# Shaping a Minibinder for the OCT Domain of Rice OBGC1

The binder covers a surface where exposed strand backbone runs beside a hydrophobic patch and neighbouring glutamates. It belongs to the OCT domain of the probable chloroplastic GTP-binding protein OBGC1 from Oryza sativa subsp. japonica.

Target: ERRAPMNEFEIFHDKGTNTWNVVGAGIERFVQMTNWQYSESLKRFQHALEACGVNKTLIKRGVKEGDTVVVGEMEMVWTD

Starting binder: GFKLPPGWQYSFIKTQELKAKYGDAYYDPKAQKMLNKYRIKLRKLVKTASSEEIMKFIDDFIIKFDKLLKKLYKKLKKENQ

In silico complex, binder last:
């Protein structure tokens, strides 16, 4: 069966809470399959997000320092 | 780039441990509503609270969430038997 690639994602901005929701089946699968007990897992995930275009898209959409970014079930904060 | 505020990695790890423990019960609408409300409160709390207050809030939630998931898990096992 076909598995969705990580670069097929959508971003939804909730202006009321300054929250960005990054949604994609490939990204969610990556989050679900990752063992987050390893310290390197977060860095690897962040590099994967940048490589698949998430960072660039957030910047184009106007993300600001301190905004919450939710990717799968992982919540992070944007920093310039 | 991305960063994790104090306690957020801990929160994620603990909730994912419960997800693994309770399987499909984690996705029950009641469990998801509780989890969503928790996440909203945590996002606000990290802006004003001390690290100690944040960790206490997380630990208290995990206790409650575990109890709810346990009940939902037992219900699912009975329905499947």
């Amino acid at each position: 069966e076909r598995r969705a690639p990580m670069n097929e994602f959508e971003i939804f901005h909730d202006k009321g809470t300054n929250t960005w929701n990054v949604v994609g089946a490939g990204i969610e699968r990556f989050v679900q399959m990752t063992n987050w007990q390893y310290s390197e897992s977060l860095k690897r995930f962040q590099h994967a997000l940048e490589a698949c275009g998430v960072n660039k898209t957030l910047i184009k959409r106007g993300v600001k320092e301190g905004d919450t970014v939710v990717v799968g079930e992982m919540e992070m904060v944007w920093t310039d | 780039g991305f960063k994790l505020p104090p306690g957020w990695q801990y929160s994620f790890i603990k909730t994912q441990e419960l997800k693994a423990k309770y399987g499909d019960a984690y996705y029950d609408p009641k469990a998801q509503k509780m989890l969503n409300k928790y996440r909203i409160k945590l996002r606000k709390l990290v802006k004003t609270a001390s690290s100690e207050e944040i960790m206490k809030f997380i630990d208290d939630f995990i206790i409650k969430f575990d109890k709810l998931l346990k009940k939902l898990y037992k219900k699912l096992k009975k329905e499947n038997q």

The 81-residue binder pairs a short strand with target V77 and T79, while its helices face target W36, E73 and E75. Nothing here is measured in a lab: structures are predicted, and outcomes reflect how a model rates each interface.

Every mutation is in the binder. Each mutant is made from and compared with the working design, the best so far, and replaces it only by scoring above it.

## W8R+R43N

Q: W8 lies against target T68, E75, M76 and V77, and R43 forms a salt bridge with E75. What do arginine and asparagine do in their places?

A: The mutant scores below the working design, and its placement is uncertain. Losing hydrophobic packing or the salt bridge could be responsible.

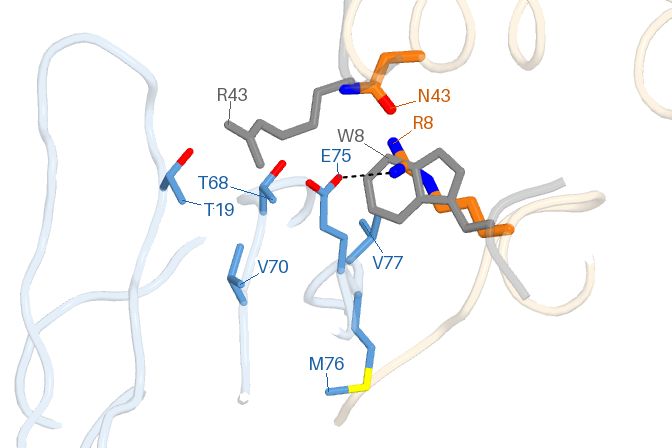
W8R+R43N near target T68, E75, M76 and V77, with old side chains gray, new ones orange and target residues blue. Here and below, any dashes link polar atoms that lie close in one sampled model; the text goes by what most predictions agree on, which may be fewer bonds.

## K3E+K19M

Q: K3 pairs with target V77 through the backbone and touches T79, while K19 bridges to target E73. What if both positive charges go?

A: The pair scores below the working design, with no reliable docking. A more negative binder may suit the target's glutamates poorly.

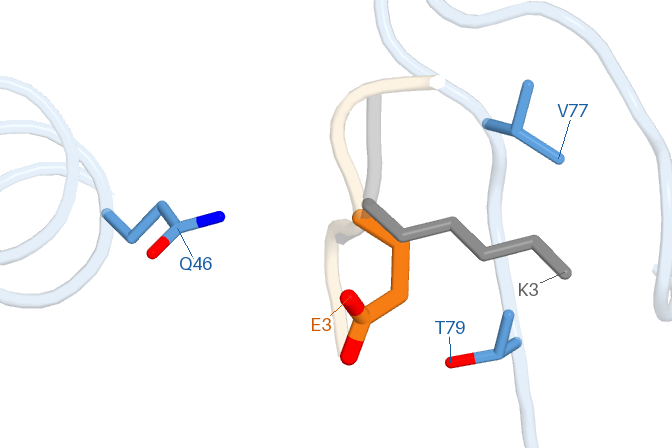
K3E beside target Q46, V77 and T79.

## W8L

Q: How does leucine compare with the tryptophan spanning target T68, E75, M76 and V77?

A: It scores far above, and W8L joins the working design. L8 touches only target E75, so contacts alone do not explain the gain. Perhaps a smaller, still hydrophobic side chain lets the helix settle better.

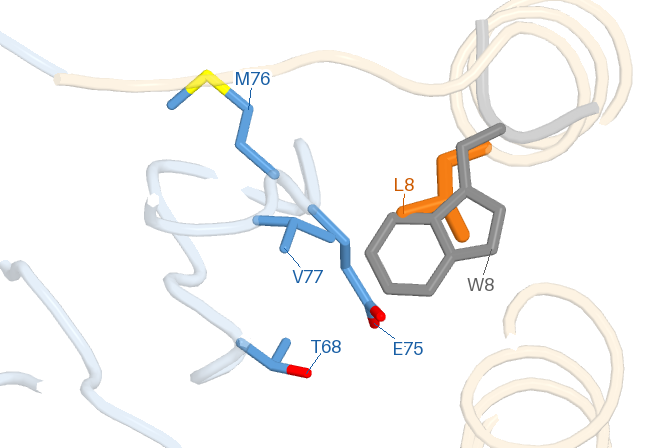
W8L beside target T68, E75, M76 and V77.

## P5G

Q: P5, in the loop after the binder's strand, rests on target V77. What happens with glycine?

A: The score falls far below the working design's. G5 makes no lasting target contact, and its flexibility probably loosens the link between strand and helix.

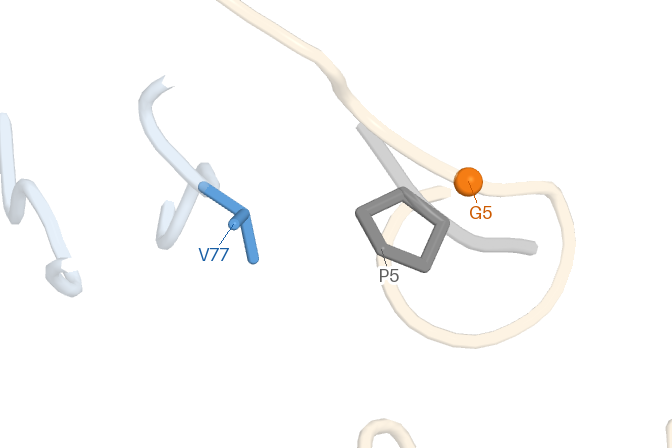
P5G next to target V77.

## K3Y+R43Y

Q: K3 bonds to target V77's backbone, and R43 pairs with target E75. How do tyrosines fare at both?

A: Together they score far below the working design. Y3 keeps the backbone bond and touches target T79, while Y43 hydrogen-bonds to target T68. Binder L4 leaves target M74, and target E75 loses its bridges to binder positions 39 and 43, a likely cost.

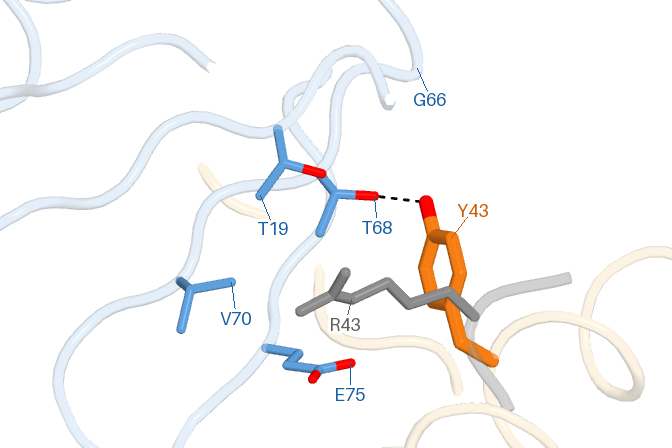
R43Y near target T68, V70 and E75.

## F12M

Q: From the first helix, F12 nestles among target V31, W36, E73 and M74. What does methionine change?

A: This mutant scores far below the working design. M12 keeps those partners except V31. Binder Q16 switches from target E73 to the backbone of T34 and W36, and binder R39 loses its bridge to target E75. The rigid ring may position the surrounding polar network.

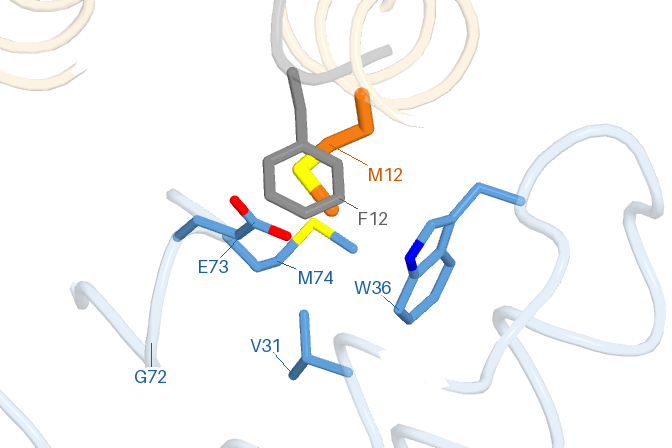
F12M among target V31, W36, E73 and M74.

## F2K

Q: On the binder's strand, F2 contacts target Q46, L49, L58, V69, M76 and W78. What follows from lysine here?

A: A score far below the working design's, without a dependable bound structure. Burying a charge in this largely hydrophobic pocket is probably costly.

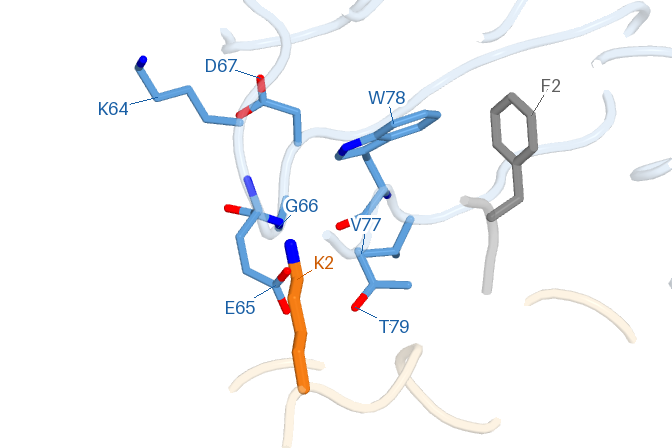
F2K, laid onto the earlier design's pose, near target E65, D67 and W78.

## Q9N+R43I

Q: Q9 hydrogen-bonds to target W36's backbone, and R43 bridges to target E75. Suppose both become shorter?

A: The combination scores far below the working design. N9 has no consistent partner, and I43 leans on target T68. Either lost polar link might explain the drop.

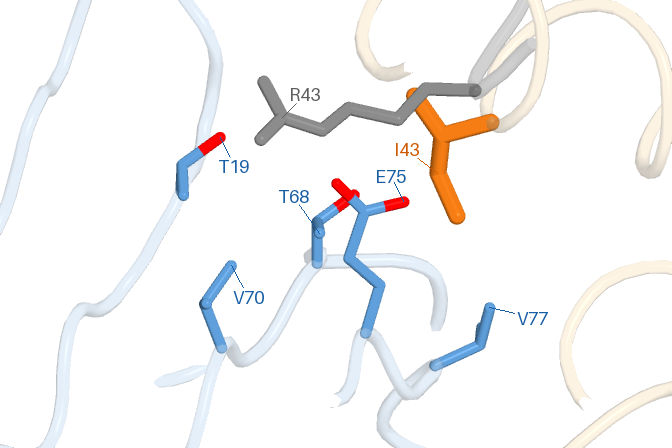
R43I near target T68, V70 and E75.

## F2I+R43Q

Q: F2 fills the pocket around target M76, and R43 meets target E75's charge. Where do isoleucine and glutamine leave the score?

A: Below the working design's. I2 stays in the pocket but stops packing against target Q46 and V69. Q43 hydrogen-bonds to target T68 and E75, while target E73 loses binder Y26 and its bridge to binder R39. Looser packing and weaker charge pairing may both matter.

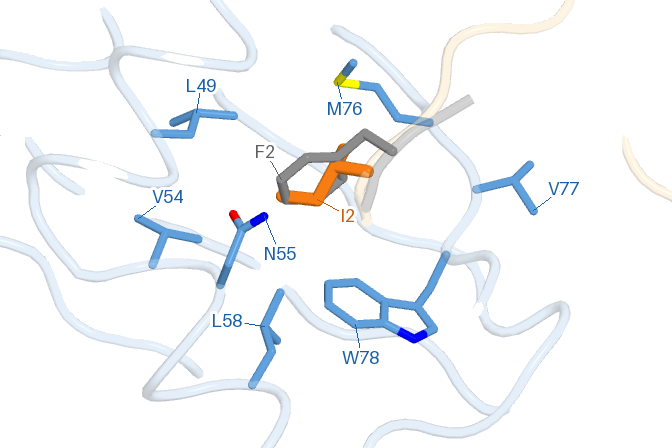
F2I among target L49, L58, M76 and W78.

## Q16T

Q: Q16, on the first helix, hydrogen-bonds to target E73. How does threonine do?

A: It scores below the working design. T16 has no stable target contact, probably because it is too short to reach E73.

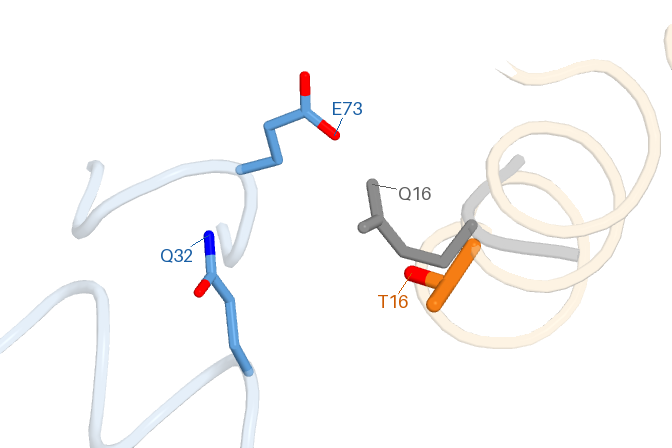
Q16T near target Q32 and E73.

## P5Y+L42N

Q: P5 touches target V77, whereas binder L42, in the second helix, has no regular target partner. What comes of changing both?

A: The mutant scores above the working design, and both mutations carry forward. Y5 still covers V77, and N42 stays unengaged. Binder L4, R43 and K47 gain packing against target Q46, E75 and V77, respectively. Tyrosine may seat the loop better, but neither mutation is tested alone.

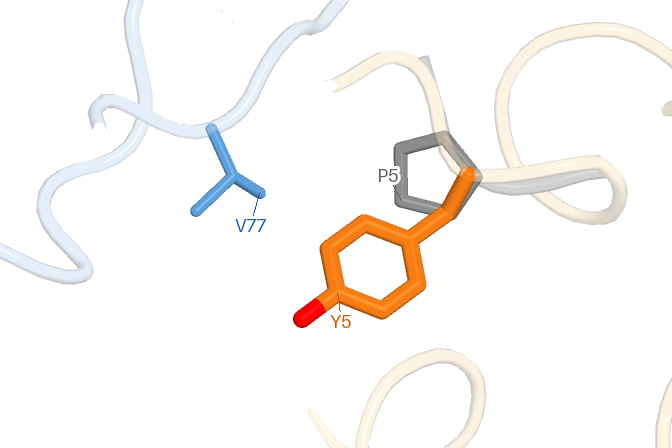
P5Y next to target V77.

## N36R

Q: N36, in the second helix, makes no persistent target contact. What does arginine bring?

A: The score is about level with the working design's, so N36 stays. Binder F12 picks up target V31, but R36 finds no lasting partner, which may explain the tie.

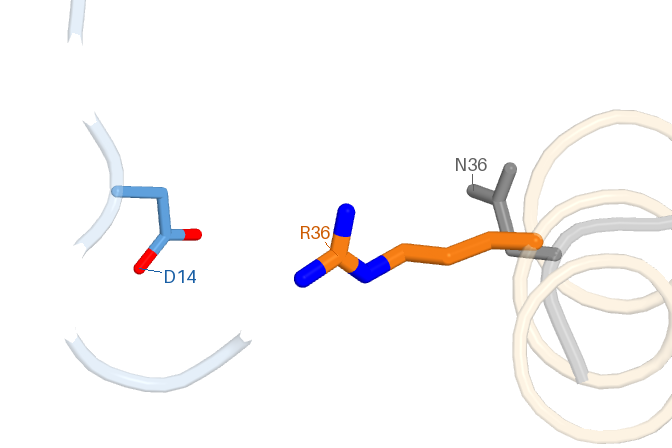
N36R with target D14.

## L4V

Q: The loop residue L4 sits against target L42, Q46 and M76. What if it shrinks to valine?

A: L4V scores above the working design and is kept. V4 touches target L42, M74 and M76, while binder F2 gives up its backbone hydrogen bond to Q46. The compact side chain may fit this hydrophobic patch more snugly.

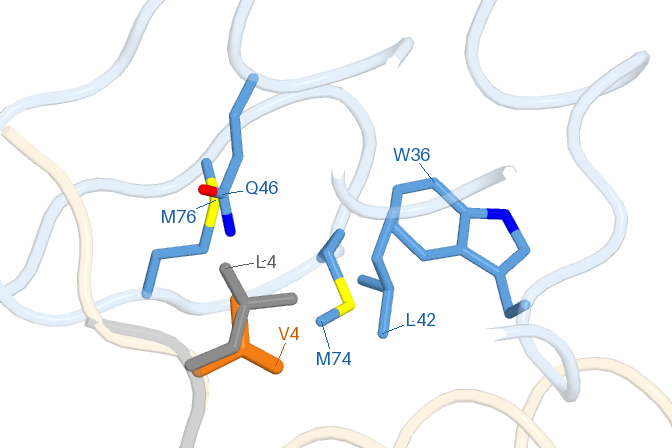
L4V among target L42, Q46, M74 and M76.

## Q16Y

Q: Q16 still bonds to target E73. What is the effect of tyrosine?

A: The mutant lands far below the working design. Y16 rests on target W36 instead, and binder V4, Q9 and I13 lose contacts with target M74, W36 and Q37, respectively. Beyond costing the E73 bond, the bulky ring may displace the helix.

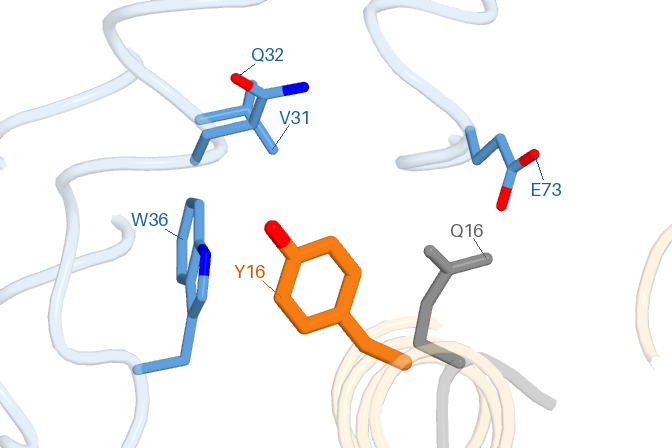
Q16Y near target V31, W36 and E73.

## F2L+F12I

Q: F2 occupies the pocket lined by target L49, M76 and W78, and F12 meets target V31, W36, E73 and M74. What if both turn aliphatic?

A: They score far below the working design, and no trustworthy pose emerges. Hydrophobicity alone seems insufficient at one site or both.

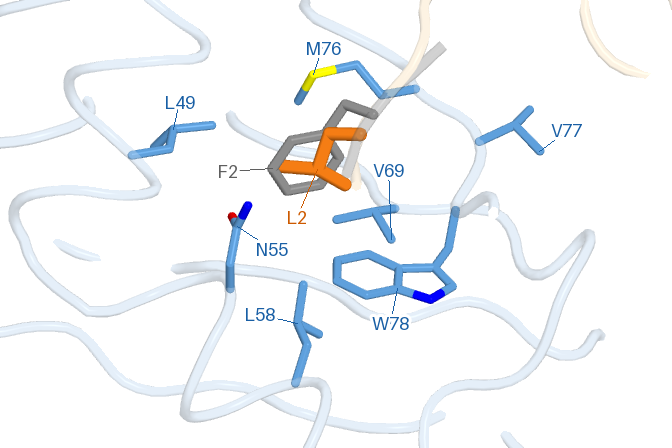
F2L among target L49, L58, V69, M76 and W78.

## R39P

Q: From the second helix, R39 bridges to both target E73 and E75. How does proline compare?

A: Its score is far below the working design's. P39 touches E75 but forms neither bridge. Binder R43 gains a hydrogen bond to target T19, and binder Y26 stops packing against E73. The missing charge probably hurts, and proline may also distort the helix.

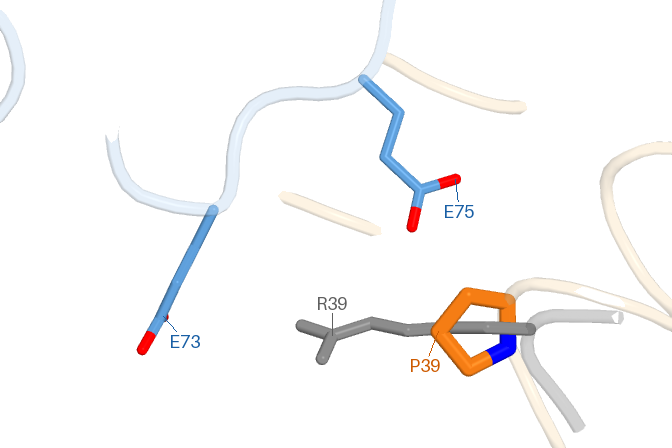
R39P beside target E73 and E75.

## What this target wants

The best design carries L4V+P5Y+W8L+L42N and scores far above the start, with a confidently predicted interface.

Final binder: GFKVYPGLQYSFIKTQELKAKYGDAYYDPKAQKMLNKYRIKNRKLVKTASSEEIMKFIDDFIIKFDKLLKKLYKKLKKENQ

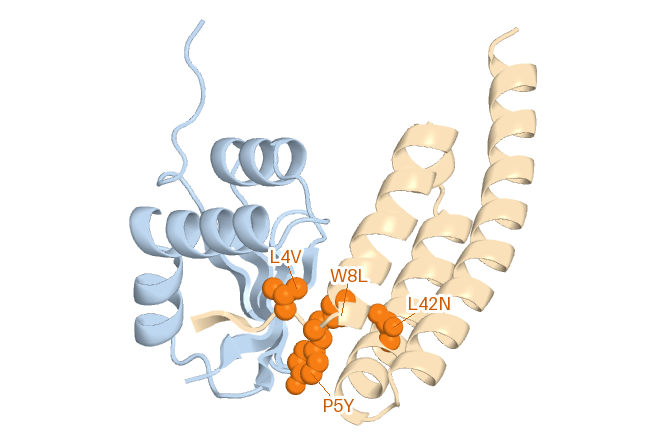
The final complex, with the target pale blue, the binder pale orange and side chains that differ from the start as orange spheres.

The predictions favor a binder strand paired with target V77 and T79, with phenylalanines at binder positions 2 and 12 as hydrophobic anchors. Between them, smaller hydrophobic residues do better: valine over leucine at 4, and leucine over tryptophan at 8. Position 5 appears to need a side chain covering target V77, with tyrosine favored in combination with L42N.

Around target E73 and E75, the predictions favor keeping binder Q16 and Y26 for hydrogen bonds and K19, R39 and R43 for salt bridges, though Y26 is never mutated and K19 and R43 never alone. They argue against lysine at 2, glycine at 5, methionine at 12, proline at 39, and side chains at 16 that give up the bond to target E73.